# Nanobody recognition of a DUF951 domain-containing protein

The surface that this nanobody covers on its target, a DUF951 domain-containing protein from Mollicutes, consists of strands bearing both hydrophobic and charged side chains, together with neighbouring loops and a helical segment. All structures and changes in binding described here are predictions, with no measurement behind them.

Target sequence: MHTELQIGDLVVFKKSHPSGTVKWELIRIGALYKFKSTDKFDLFIELRRSVLDKQIKQIIKKEGE

Starting nanobody: EVQLVESGGGVVQPGGSLRLSCAASGFTISNAVLYWYRQAAGIERELIASITISGDTNYVKSVKGRFTISRDNSENTMYLQMNSLRAEDTGLYYCATLYYDEDEQGMEHHWGQGTLVTVSS

Numbering is sequential along each chain and follows no antibody scheme. Each variant is built from, and compared with, the best design so far, called the incumbent. The first incumbent is the starting nanobody, which cannot be placed reliably on the target.

## 1. Tyr100Phe and Glu102Asp

The CDR3 swaps Tyr100Phe and Glu102Asp leave computed binding about level, and neither is kept. Phe100 lies against target Ile45 and Leu47, while Asp102 grazes target Val51. Without a dependable starting pose, these contacts cannot be counted as gains.

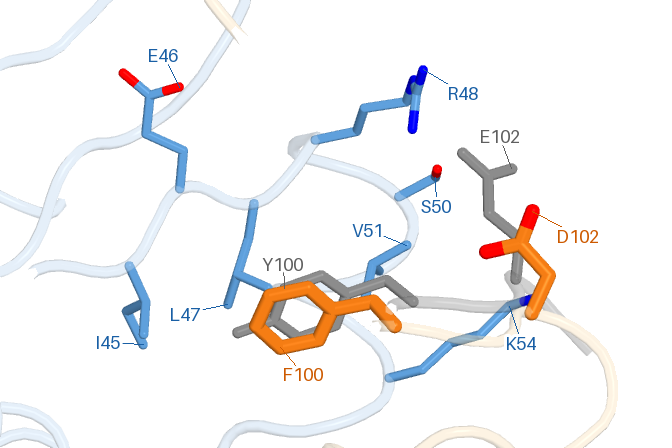
Tyr100Phe and Glu102Asp near target Ile45, Leu47 and Val51, with old side chains gray, new ones orange and target residues blue. Dashes in these pictures mark polar contacts in a single prediction; the discussion ignores those that don't recur across predictions.

## 2. Tyr35Asp and Ile53Val

With Tyr35Asp in CDR1 and Ile53Val in CDR2, computed binding goes down. Both swaps remove hydrophobic surface, but the pose is uncertain before and after, so no contact explains the decline.

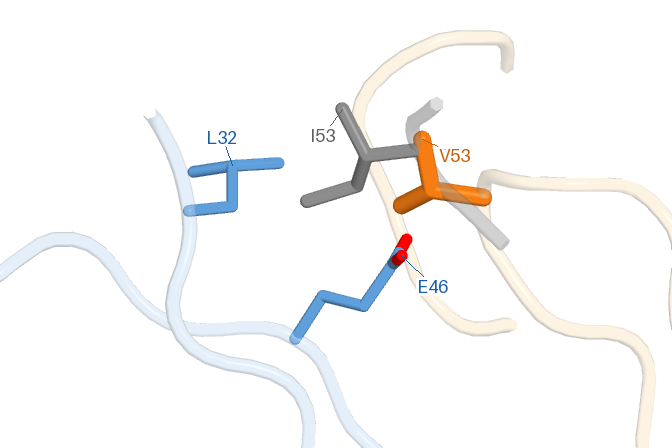
Ile53Val beside target Leu32 and Glu46.

## 3. Ser50Asn and Asp103Gln

Pairing Ser50Asn in CDR2 with Asp103Gln in CDR3 lowers computed binding. One swap enlarges a polar side chain and the other removes a charge, but the nanobody's placement remains too doubtful to interpret either.

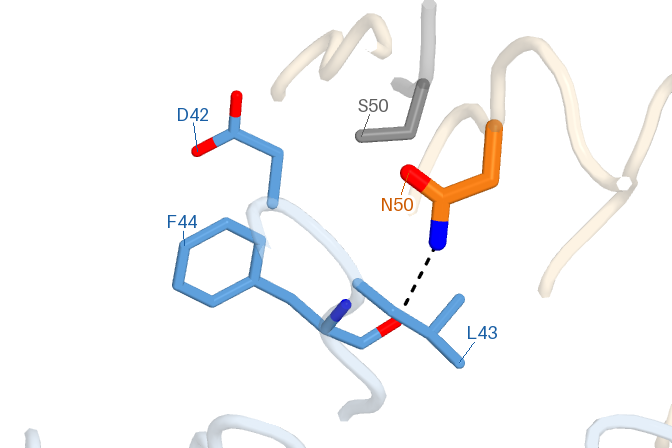
Ser50Asn near target Asp42, Leu43 and Phe44.

## 4. Val33Lys and Tyr35Met

Val33Lys and Tyr35Met, both in CDR1, send computed binding down, leaving the starting design as incumbent. The added charge or the lost ring could be responsible; there is no trustworthy pose to distinguish them.

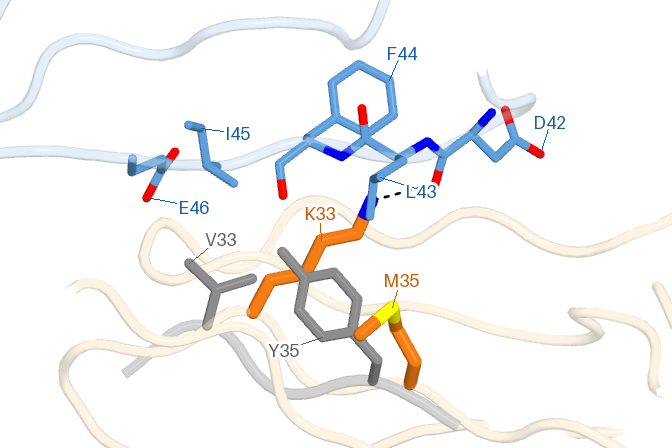
Val33Lys and Tyr35Met alongside target residues Asp42 to Glu46.

## 5. Thr52Leu

After the single CDR2 swap Thr52Leu, computed binding goes up sharply, and this variant becomes the incumbent. A defined pose emerges, with Leu52 resting against target Lys34, Phe44 and Glu46. Leucine is longer and less polar than threonine, and probably suits a patch formed by the phenylalanine ring and the aliphatic stems of the charged residues.

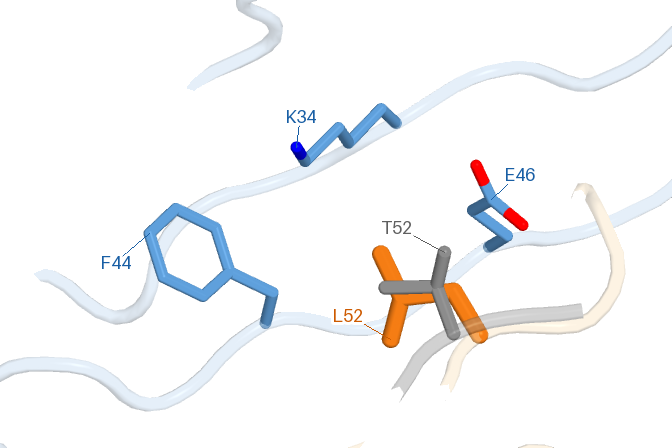
Thr52Leu among target Lys34, Phe44 and Glu46.

## 6. Leu52Thr and Gly106Glu

Combining the reversion Leu52Thr with Gly106Glu in CDR3 brings computed binding down steeply. Thr52 touches and hydrogen-bonds to target Glu46 but gives up leucine's contacts with Lys34 and Phe44. Glu106 forms a salt bridge with target Lys15, which glycine only brushed. The new polar interactions apparently cannot replace the lost packing.

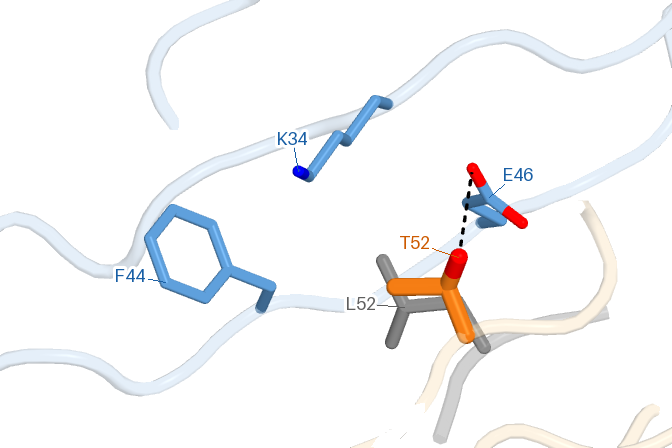
Leu52Thr with target Lys34, Phe44 and Glu46.

## 7. Ile53Lys and Tyr100Val

When Ile53Lys and Tyr100Val are made together, computed binding falls. In CDR2, Lys53 retains the contact with target Leu32 and the backbone hydrogen bond to Glu46, but no longer packs against that glutamate. In CDR3, Val100 reaches target Val51 but loses Gln55. Either loss may matter, and new contacts from binder Met107 to target Lys15 and binder His109 to target His17 do not compensate.

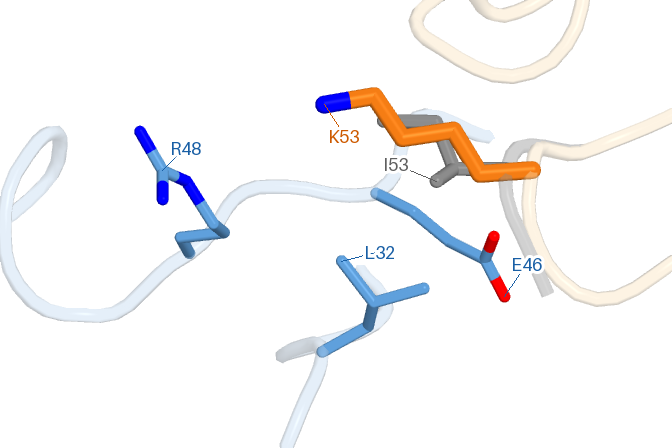
Ile53Lys near target Leu32, Glu46 and Arg48.

## 8. Leu52Gln and Ser54Met

The CDR2 swaps Leu52Gln and Ser54Met drive computed binding far down. In the incumbent, Leu52 covers the patch around target Phe44, and Ser54 hydrogen-bonds to target Arg28 and Glu46; the variant has no reliable pose. Making the first position polar and the second hydrophobic plausibly mismatches both, although their effects cannot be separated.

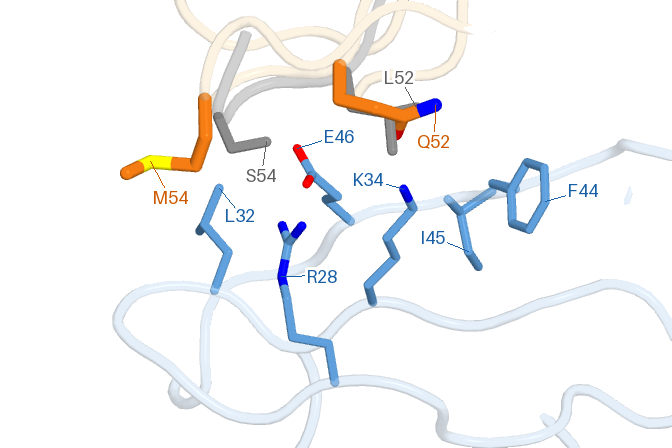
Leu52Gln and Ser54Met with target Arg28, Lys34, Phe44 and Glu46.

## 9. Gln105Asp and His109Phe

With Gln105Asp and His109Phe in CDR3, computed binding goes up, and both swaps join Leu52 in the incumbent. Asp105 makes a side-chain hydrogen bond to target Gln55, where glutamine used its backbone. Phe109 keeps histidine's contact with target Pro18 and extends to His17, while binder Tyr100 loses its contact with target Gln55. The benefit may come from the new hydrogen bond, fuller coverage of the target loop by a nonpolar ring, or both.

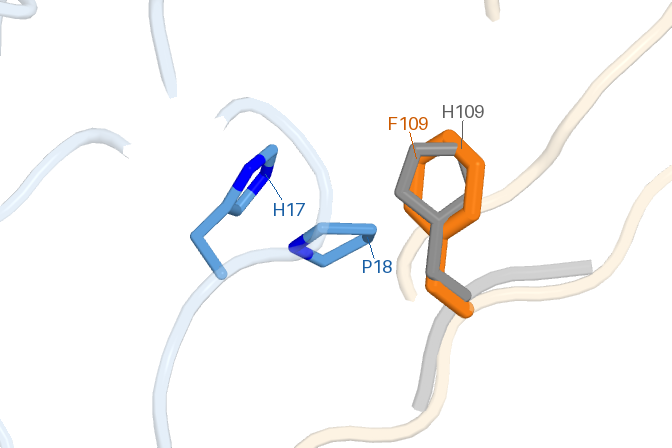
His109Phe beside target His17 and Pro18.

## 10. Leu52Thr

Made alone, Leu52Thr takes computed binding down by a large margin. Threonine again trades contact with target Lys34 and Phe44 for a hydrogen bond to Glu46, while binder Tyr100 regains target Gln55. This variant isolates position 52 and supports the inference that hydrophobic coverage is worth more there than a hydrogen bond.

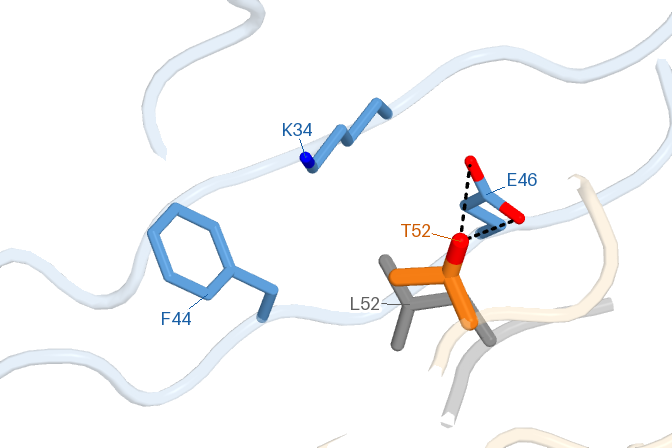
Leu52Thr facing target Lys34, Phe44 and Glu46.

## 11. Asn31Ser and Phe109Pro

Asn31Ser in CDR1 and Phe109Pro in CDR3 together reduce computed binding. The shorter serine loses asparagine's hydrogen bond to target Arg48, and proline touches target Pro18 but not His17. Either loss could contribute, despite a new salt bridge between binder Glu108 and target Lys15.

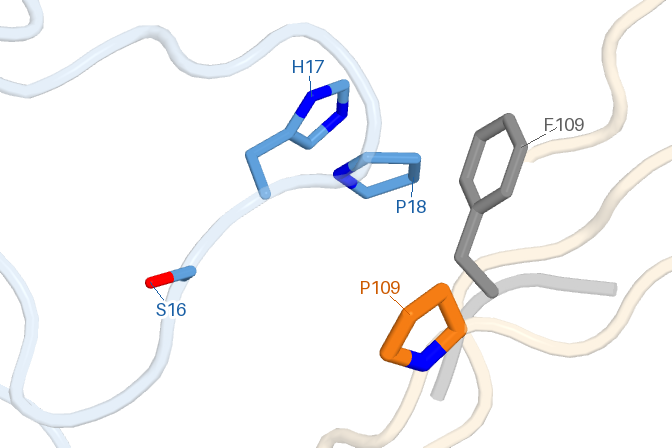
Phe109Pro next to target Ser16, His17 and Pro18.

## 12. Glu102Gln

Following Glu102Gln in CDR3, computed binding is essentially unchanged, and the incumbent stands. Glutamate touches target Val51 and makes a backbone hydrogen bond to Lys54, whereas glutamine has no persistent contact. Those interactions may be worth little, or may be offset by the salt bridge that appears between binder Glu108 and target Lys15.

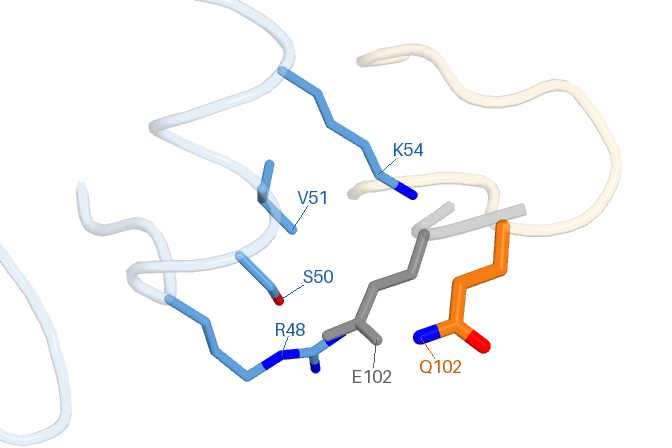
Glu102Gln near target Arg48, Val51 and Lys54.

## 13. Tyr35Val

The lone CDR1 swap Tyr35Val causes a large drop in computed binding. Tyrosine lies against target Leu43 and hydrogen-bonds to the backbone of Phe44; valine, short and without a hydroxyl, scarcely reaches Leu43. Hydrogen bonds from binder Asn31 to target Arg48 and binder Ser54 to target Arg28 also disappear, although CDR3 gains contacts with target Lys54 and Gln55. Tyr35 may therefore help seat the wider interface.

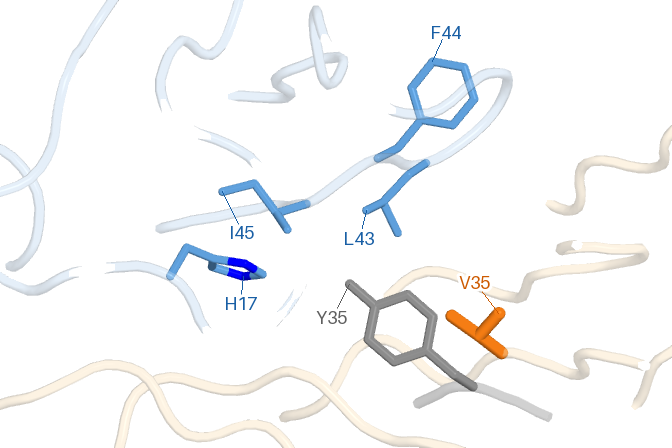
Tyr35Val with target Leu43, Phe44 and Ile45.

## 14. Asn58Val and Gly106Tyr

With Asn58Val in CDR2 and Gly106Tyr in CDR3, computed binding holds roughly steady, and neither swap is carried forward. Val58 keeps the contact with target Phe44 and adds Asp42. Tyr106 leans on target Lys15, where glycine only skimmed Lys15 and Gln55. The extra contact brings no evident net benefit.

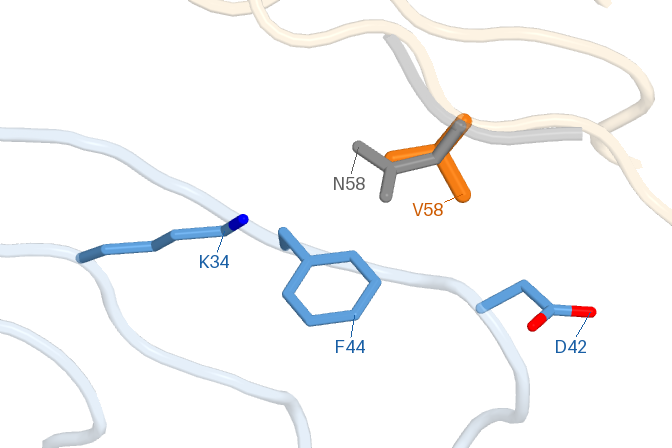
Asn58Val near target Lys34, Asp42 and Phe44.

## 15. Ser54His and Gly106Tyr

When Ser54His in CDR2 accompanies Gly106Tyr, computed binding goes down markedly. His54 preserves serine's hydrogen bonds to target Arg28 and Glu46 and adds contact with Leu32. Tyr106 merely grazes target Gln55, and binder Asn31 loses its bond to target Arg48. These changes hardly explain so large a fall. Since Tyr106 is tolerated in variant 14, histidine's bulk is the likelier cause, though it is not tested alone.

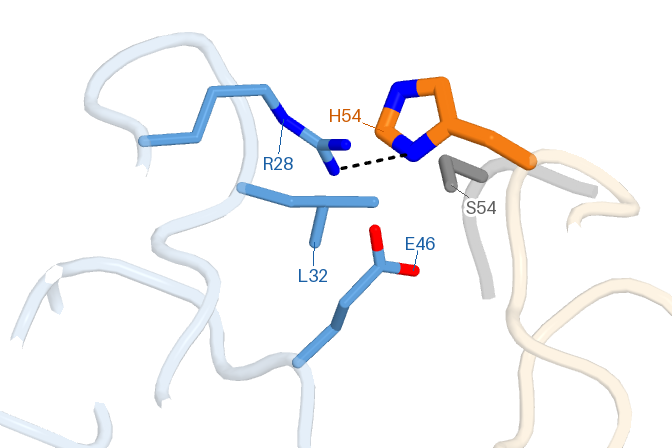
Ser54His among target Arg28, Leu32 and Glu46.

## 16. Leu98Tyr and Gly106Glu

The CDR3 pair Leu98Tyr and Gly106Glu raises computed binding, and both swaps are kept. Tyr98 retains leucine's contact with target Ile45 and also reaches His17. Glu106 replaces glycine's glancing contacts with a salt bridge to target Lys15. Elsewhere, binder Tyr100 recovers target Gln55, while binder Met107 loses target Phe13. The larger ring and the charge pairing may each help, but neither is isolated. The same salt bridge appears in variant 6, where losing Leu52 probably overwhelms any benefit.

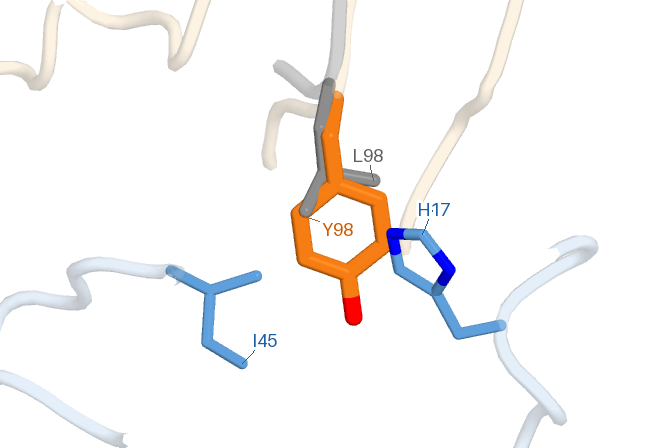
Leu98Tyr beside target His17 and Ile45.

## The resulting design and what the target favors

Variant 16 is the best design overall. It carries Thr52Leu, Leu98Tyr, Gln105Asp, Gly106Glu and His109Phe, its interface is confidently predicted, and its computed binding is far above that of the start.

Final nanobody: EVQLVESGGGVVQPGGSLRLSCAASGFTISNAVLYWYRQAAGIERELIASILISGDTNYVKSVKGRFTISRDNSENTMYLQMNSLRAEDTGLYYCATYYYDEDEDEMEFHWGQGTLVTVSS

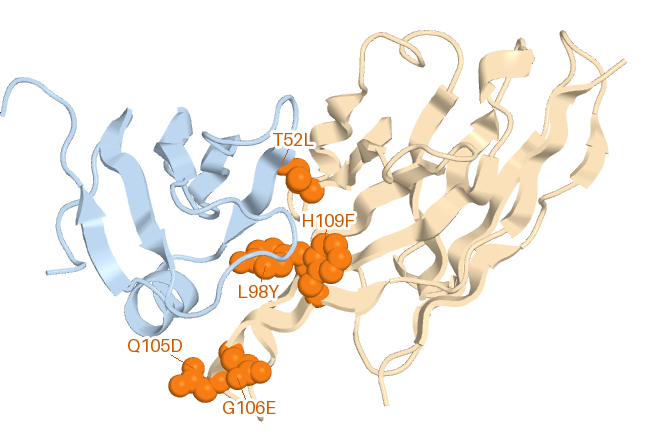
The final complex, with the target pale blue, the binder pale orange and side chains that differ from the start as orange spheres.

The predictions most clearly favor two binder residues facing the target strand from Leu43 to Glu46, each supported by a single swap. Position 52 calls for a hydrophobic side chain such as leucine, and position 35 for tyrosine, with its reach and its hydroxyl. Around them, the favored design keeps a hydrophobic Ile53 against target Leu32, a small polar Ser54 bonded to target Arg28 and Glu46, and Asn31 bonded to target Arg48. Binder Asp56 forms salt bridges with target Arg28 and Lys34, although it sits near the like-charged Glu46 and is never varied.

In CDR3, where the evidence comes from paired swaps, the predictions favor aromatic residues at 98 and 109 around target His17, tyrosine at 100 against the helix, aspartate at 105 for target Gln55, and glutamate at 106 opposite target Lys15. They argue against a polar residue at 52 or a short one at 35 and, less certainly, against bulk at 54, lysine at 53 or proline at 109.